# Design review: a minibinder against a LUD domain-containing protein

The target was a LUD domain-containing protein from Bacillota. Its binding site spanned two helices and the loops that follow them.

Target sequence: MSASMQTLFQKQAPLLIKNFQSHGFAAFYCPTAAAAVQQTLQLIPPDHRLSWGGSATLTELGLPDLLRRTYVTLDREQAATPAARQECMRQALLCDTYLMSTNAATVDGELYNIDGNGNRLAALLYGPKQVIILAGMNKVVPDLAAAEKRARTVAAPLNMQRFQNRTPCRQTGFCSNCNTADSICNQFVYTRRSQPAGRIKIIFVGESLGF

Starting binder, 94 residues: GDDDDDDEQREIFGLILFVYSRRWNYLAKEISKLKDGDKGSLQKQLDDIKKLLREAQDEFDNGGDDDDISDMLEEIRKEFRKLMDDLDKKEKKE

Backbone model:
């Protein structure tokens, strides 16, 4: 990562933290992935049962593997059958700490997310006692219009390459705002505040991570 | 390479030890809140885990074999699980 990019992220962080805090989020900036993992572990109460949403960011940070070895987890990837996987995702809504990323975060302190199955966004909205979001600074955008554009034209097409669904972005790489049985852009959620205050905690990472 | 894998594994061991140290301190505090009659075997389990943690930390600090450290950490994980289950049973009966 270039020195200019490092400097930019460091300069942007204080305003982001202030704005997210003003909207009831707990907010943190970590200049490196290693610092972000350490901050994450500091935020998880020692007796919490954990789960997480699908996220390239979490995988790139090594968090699912680390958490499996150290906490009680509700881990859909260890489920033996599709039915057990679905039940695990339902039970995850009652976990103590849920980890995920976000598709975009605005300078004004807002989150924008698209989900296909809906389990990740359900956990964000209600259920887990706390949600910890890890987001590379590559996901910071100036406003909600930019957030929606990033989610639809960057994050979702990248995510679609993981699947065999028959969608325009799978075929061409470009979003066409599809709405078919094969679409994975099924819920669009704009989160303006954390209520209760501090329930949603966001860690910005001074690196480019995930989608 | 092999050097990168060794550094990554050592970093992971350090993170696990960090989590276990925080968990031990949390459980010690929770057990100290119990009535003296309820502490007995829980305090012994807690003390036994502390000994295991000191041994694992020493092996880690001395650059011990990765397989040995991994085995120590897995034993500690099992002992934490047992202690947390036993503590949960005591709290539910109250």
């Amino acid at each position: 990562m270039s020195a200019s990019m490092q400097t930019l992220f460091q300069k942007q962080a204080p305003l982001l933290i202030k704005n997210f805090q003003s909207h009831g989020f707990a907010a943190f900036y970590c200049p490196t992935a290693a610092a972000a993992v350490q901050q994450t572990l500091q935020l998880i109460p020692p007796d919490h049962r954990l789960s997480w949403g699908g996220s390239a960011t979490l995988t790139e940070l090594g968090l699912p593997d680390l958490l499996r070895r150290t906490y009680v987890t509700l881990d859909r990837e260890q489920a033996a059958t599709p039915a057990a996987r679905q039940e695990c995702m339902r039970q995850a809504l009652l976990c103590d700490t849920y980890l995920m990323s976000t598709n975009a975060a605005t300078v004004d302190g807002e989150l924008y997310n698209i989900d296909g199955n809906g389990n990740r966004l359900a956990a964000l909205l209600y259920g887990p006692k706390q949600v910890i979001i890890l987001a590379g600074m590559n996901k910071v955008v100036p406003d909600l219009a930019a957030a929606e554009k990033r989610a639809r034209t960057v994050a979702a097409p990248l995510n679609m390459q993981r699947f065999q669904n028959r969608t325009p972005c799978r075929q061409t790489g470009f979003c066409s705002n599809c709405n078919t049985a094969d679409s994975i852009c099924n819920q669009f959620v704009y989160t303006r505040r954390s209520q209760p205050a501090g329930r949603i905690k966001i860690i910005f990472v001074g690196e480019s991570l995930g989608f | 390479g092999d050097d990168d894998d060794d550094d990554e594994q050592r970093e992971i061991f350090g993170l696990i030890l960090f989590v276990y140290s925080r968990r031990w301190n949390y459980l010690a505090k929770e057990i100290s809140k119990l009535k003296d009659g309820d502490k007995g075997s829980l305090q012994k389990q807690l003390d036994d885990i502390k000994k295991l943690l000191r041994e694992a930390q020493d092996e880690f600090d001395n650059g011990g074999d990765d397989d040995d450290i991994s085995d120590m950490l897995e034993e500690i994980r099992k002992e934490f699980r047992k202690l947390m289950d036993d503590l949960d049973k005591k709290e539910k009966k109250e």

On the target, Val37, Leu41 and Leu66 offered a nonpolar patch, with Pro46 and Asp47 in one neighboring loop and Arg68 through Val72 running from a helix into the other. The binder met this surface with helices 1 and 3. All structures, and all judgments of whether an edit strengthened, weakened or preserved binding, were computed rather than measured.

## Round 1: N25D

The binder's Asn25, on helix 1, had no lasting contact with the target. With N25D engineered in, the target was predicted to find the binder an essentially unchanged partner. Asp25 made no lasting contact either, which probably explains why the added charge was tolerated. The starting design remained the running best.

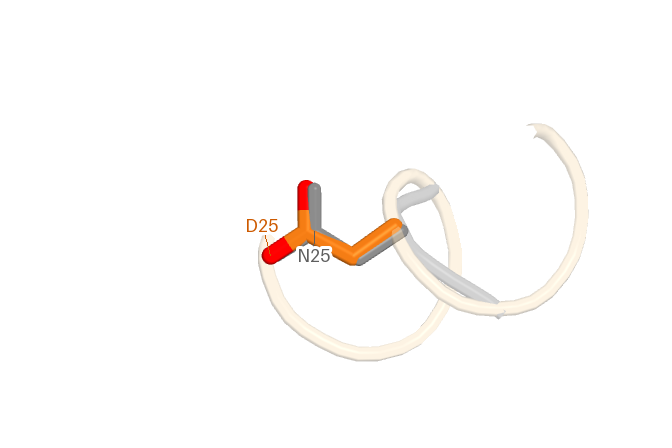
N25D, with the old side chain gray and the new one orange; target residues, blue in close-ups, are too distant to appear here. In every panel, a dashed line is a polar contact in that particular model; the text counts only contacts that most of the models share.

## Round 2: M84Q

Met84, on binder helix 3, rested against target Asp47. The M84Q variant was predicted to bind far less strongly than the running best. Gln84 did not keep that contact, and binder Leu15, Phe18 and Arg23 each lost an interaction too. Glutamine is about as long as methionine, but its polar amide may have favored water over packing.

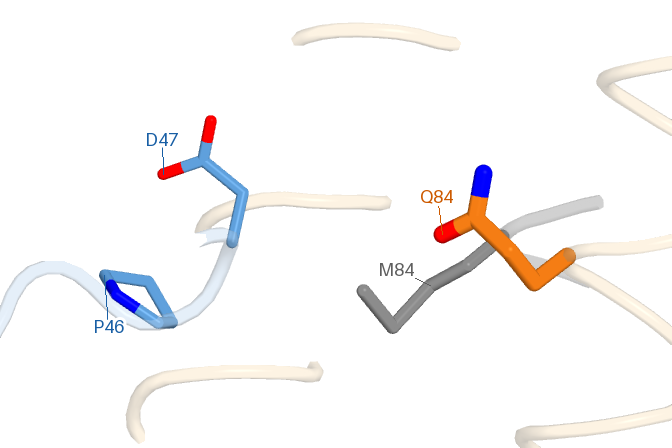
M84Q beside target Pro46 and Asp47.

## Round 3: Y26L

The binder's Tyr26, on helix 1, lay against target Pro46 and Asp47 and hydrogen-bonded to Asp47. Carrying Y26L, the binder underperformed the running best in predicted binding. Leucine still touched both residues but could not form the hydrogen bond, and binder Glu30 now sat near the like-charged Asp47. Both changes plausibly contributed.

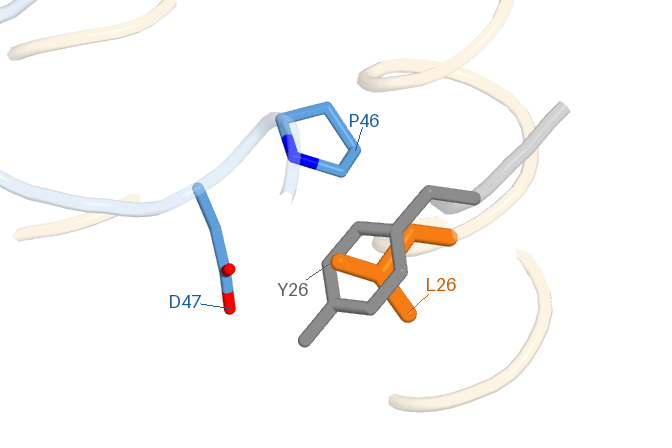
Y26L beside target Pro46 and Asp47.

## Round 4: Y26H

Y26H put a smaller, polar ring in place of the same tyrosine at target Pro46 and Asp47. The modelled interface bound worse. His26 kept the packing without the hydrogen bond, and binder Met84 lost touch with Asp47. Taken with the leucine result, this suggested that tyrosine's reach and hydroxyl mattered beyond simply covering the loop.

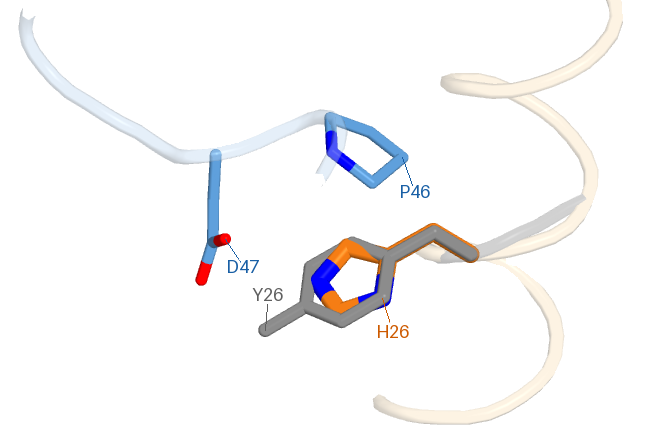
Y26H with target Pro46 and Asp47.

## Round 5: I16L

Ile16, on binder helix 1, sat against target Thr70. I16L was flagged in prediction as probably far looser than the running best. The variant could not be placed reliably on the target, so no contacts were available to explain the loss. Since the two residues are isomers, side-chain shape was a likelier cause than size.

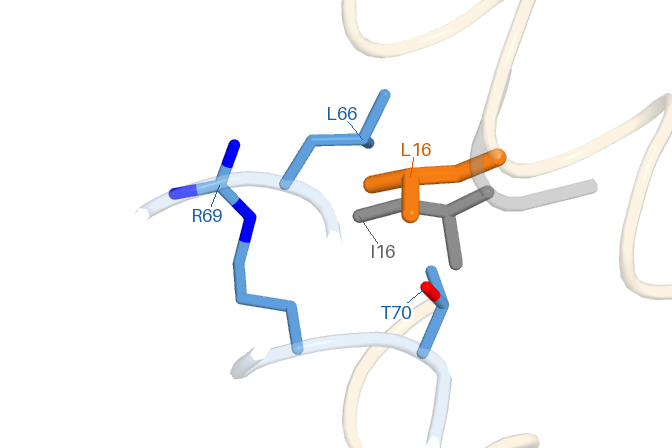
I16L near target Leu66, Arg69 and Thr70.

## Round 6: E11Y+R81H

On the binder, Glu11 of helix 1 grazed target Ala34, and Arg81 of helix 3 grazed Val72. With E11Y+R81H, the target was expected to find its partner about the same. Tyr11 only brushed Ala34 and Val37, while His81 settled against Val72. Binder Arg22 and Arg77 each lost a hydrogen bond to the target backbone, so gains and losses may have cancelled. Neither edit was kept.

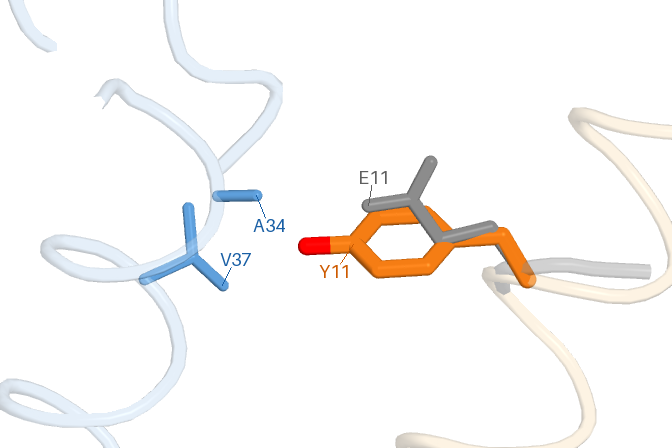
E11Y near target Ala34 and Val37.

## Round 7: F13L+Y26L

F13L+Y26L replaced two aromatics on binder helix 1: Phe13, which skimmed target Arg69, and Tyr26, which engaged Pro46 and Asp47. The variant was computed to bind far less strongly than the running best, and no dependable binding arrangement emerged. Y26L alone had cost less, suggesting that Phe13 contributed despite its slight contact, perhaps by supporting the binder's fold.

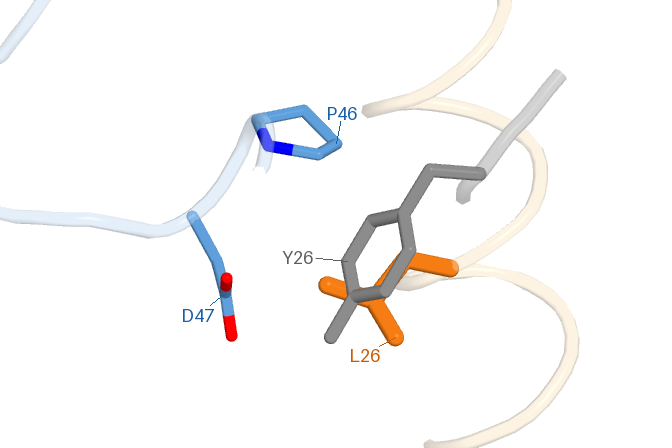
The Y26L edit of this pair, with target Pro46 and Asp47.

## Round 8: F13Y+I16W

F13Y added a hydroxyl to the binder ring that skimmed target Arg69, and I16W enlarged the side chain against Thr70. This binder fell far short of the running best in predicted binding, and its position on the target was uncertain. Tryptophan may have fitted poorly where even leucine had been unfavorable, but the two edits' effects could not be separated.

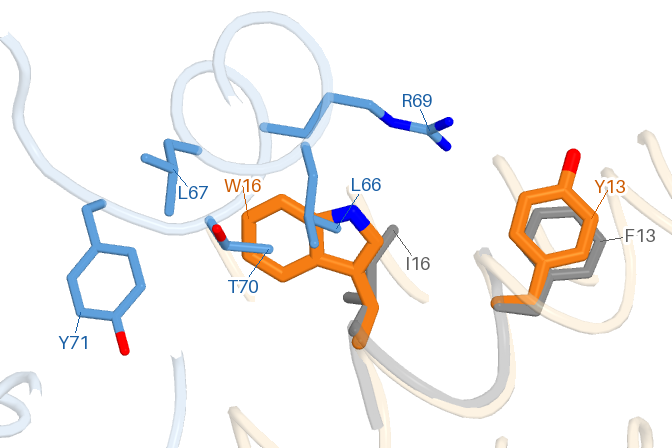
F13Y+I16W overlaid on the earlier design's pose, with target Leu66, Leu67, Arg69, Thr70 and Tyr71.

## Round 9: Q9L+I16V

On binder helix 1, Gln9 lightly touched target Arg69, while Ile16 met Thr70. For Q9L+I16V, the modelled interface bound far worse. Leu9 made no persistent contact, Val16 still reached Thr70, and binder Phe18 came away from target Gln38. Valine keeps isoleucine's branching with one carbon fewer and may have filled the space less well, though these modest contact changes did not account for so large a drop.

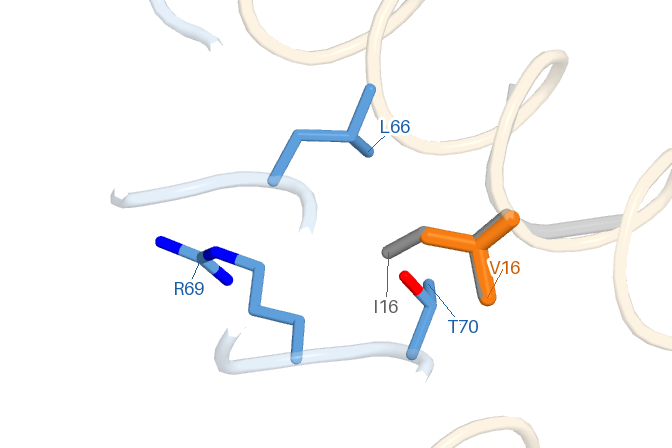
I16V near target Leu66, Arg69 and Thr70.

## Round 10: Y20F+R77K

Tyr20, on binder helix 1, only brushed target Arg69 and Thr70, and Arg77, on helix 3, hydrogen-bonded to the backbone of Arg68 and Arg69. The prediction flagged Y20F+R77K as probably tighter than the running best, until then still the starting design. Both edits were carried forward.

Phe20 now pressed against Thr70. Lys77 kept the backbone bond to Arg68 and lay along Arg69, which gained a hydrogen bond from binder Ser70, although contacts with target Val37 and Gln38 were lost. Removing the hydroxyl may have let the ring sit closer, and flexible lysine may have suited the end of the target helix, but neither edit was tested alone.

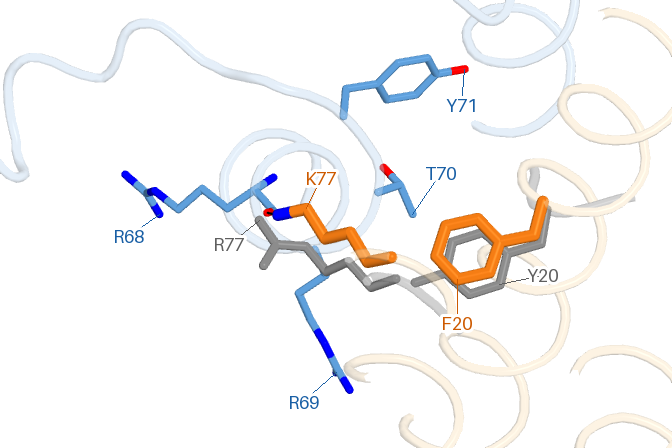
Y20F+R77K with target Arg68, Arg69, Thr70 and Tyr71.

## Round 11: R81M

In the new running best, binder Arg81 leaned on target Val72. With R81M built in, the target was predicted to find the binder a tighter partner, and the edit was kept. Met81 retained the Val72 contact, while binder Lys77 gained a hydrogen bond to the backbone of target Tyr71. Methionine probably suited the nonpolar valine by offering a flexible chain without arginine's charge.

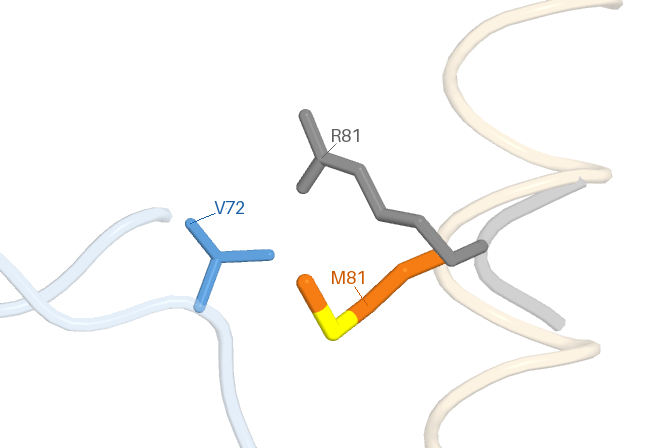
R81M beside target Val72.

## Round 12: R22K+M84Q

Arg22, on binder helix 1, hydrogen-bonded to the backbone of target Leu41, while Met84 by now only grazed Pro46 and Asp47. The R22K+M84Q variant was predicted to bind far less strongly than the running best. Lys22 preserved the bond, but Gln84 again lacked a stable contact. M84Q had been very costly alone and was the likelier cause, leaving the effect of lysine unresolved.

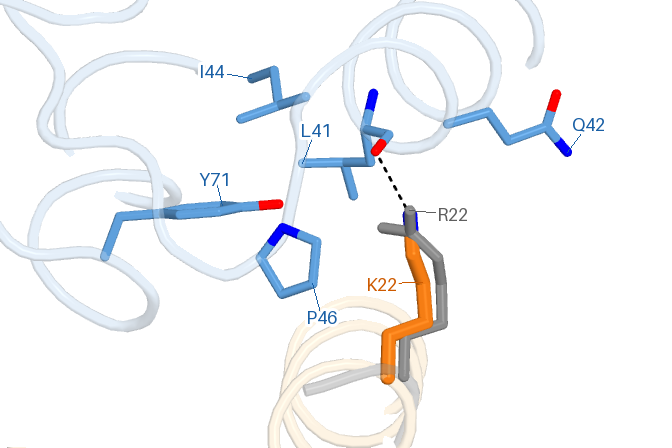
R22K with target Leu41, Gln42, Ile44, Pro46 and Tyr71.

## Round 13: L15I+F20I

On binder helix 1, Leu15 nestled against target Leu41 and Leu66, and Phe20 against Thr70. Carrying L15I+F20I, the binder greatly underperformed the running best in computed binding. No trustworthy placement was found from which to read contacts. Isoleucine branches close to the backbone, which may have disturbed the helix or its fit at either position.

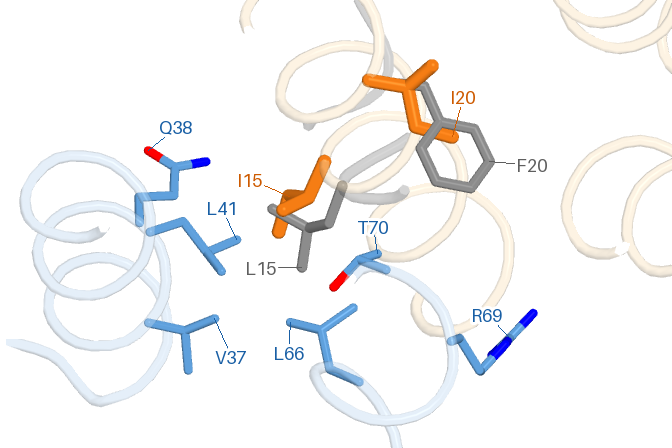
L15I+F20I with target Val37, Gln38, Leu41, Leu66, Arg69 and Thr70.

## Round 14: K89A

Lys89, on binder helix 3, had no sustained contact with the target. For K89A, the interface was predicted to bind about the same. Ala89 likewise stayed out of the interface, consistent with a position that mattered little to it. The edit was not kept.

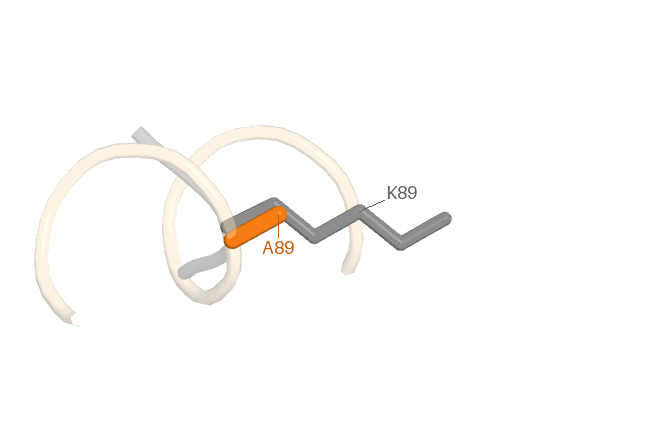
K89A, with no target residue near enough to draw.

## Round 15: I12M

Ile12, on binder helix 1, made glancing contact with target Leu66 and Arg69. I12M was flagged as probably indistinguishable from the running best in predicted binding. Met12 packed against Leu66, and binder Leu15 and Phe18 gained contacts with target Val37 and Leu41, respectively. The contacts did not explain why this extra packing brought no benefit, and Ile12 stayed.

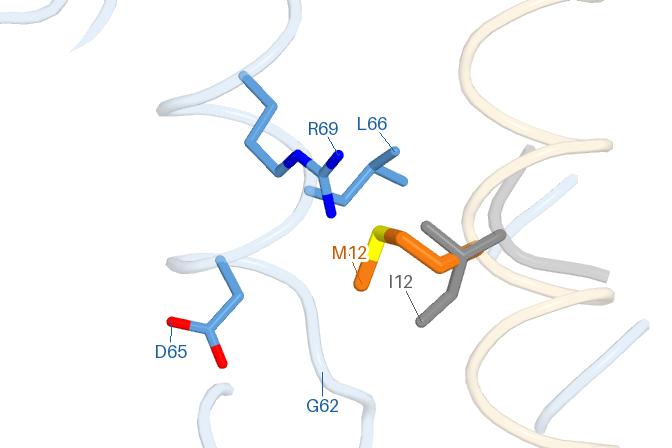
I12M near target Gly62, Asp65, Leu66 and Arg69.

## Round 16: Q9L+I12M

Binder Gln9 and Ile12 both brushed target Arg69, with Ile12 also skimming Leu66. Given Q9L+I12M, the target was expected to find the binder much the same partner. Leu9 held no contact, Met12 lay against Asp65 and Arg69, and binder Ser70 lost its hydrogen bond to Arg69. Neither edit was kept. The tolerance of Q9L here pointed to I16V as the likelier problem in round 9.

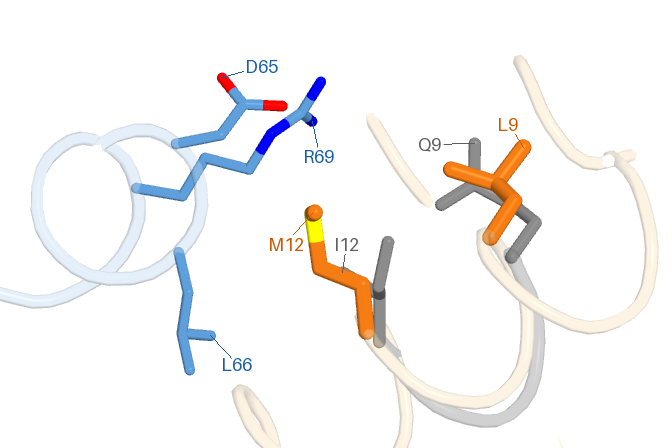
Q9L+I12M near target Asp65, Leu66 and Arg69.

## The overall best design

The best design was the starting binder with Y20F+R77K+R81M. It was predicted to bind far better than the start, with a confidently modelled interface.

Final sequence: GDDDDDDEQREIFGLILFVFSRRWNYLAKEISKLKDGDKGSLQKQLDDIKKLLREAQDEFDNGGDDDDISDMLEEIKKEFMKLMDDLDKKEKKE

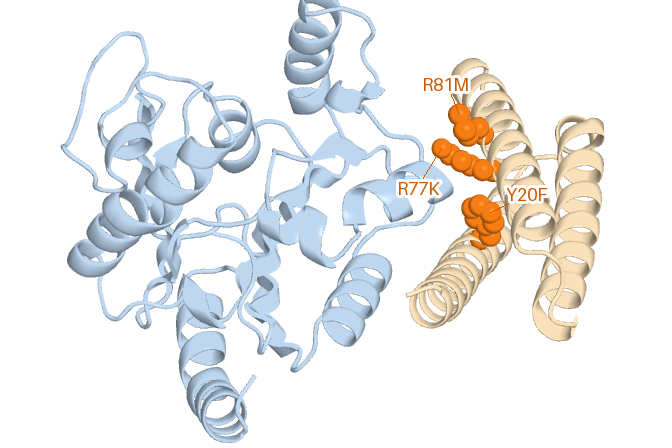
The final complex, with the target pale blue, the binder pale orange and the side chains changed by Y20F+R77K+R81M as orange spheres.

## What this target wants from a binder

The predictions favored a closely fitted nonpolar face on binder helix 1: Leu15 on target Leu41 and Leu66, Ile16 on Leu66, Arg69 and Thr70, Val19 on Leu41, Thr70 and Tyr71, and Phe20 on Thr70. Around it, long hydrogen-bond donors reached the target, with binder Arg22, Arg23 and Lys77 bonding to its backbone and Tyr26 to Asp47. On helix 3, methionine was favored at position 81, against target Val72, and at 84, near Asp47. Val19 and Arg23 were never varied, so their roles rested on modelled contacts alone.

The changes to avoid were replacing binder Ile16, giving up the Tyr26 hydrogen bond and putting glutamine at 84. Edits to Phe13 and the L15I+F20I pair also warranted caution, though they were seen only in combination. The substitutions at binder positions 11, 12, 25 and 89 appeared tolerated, without predicted gain. At the center of this site, the predictions favored particular side-chain shapes, and being hydrophobic was not enough.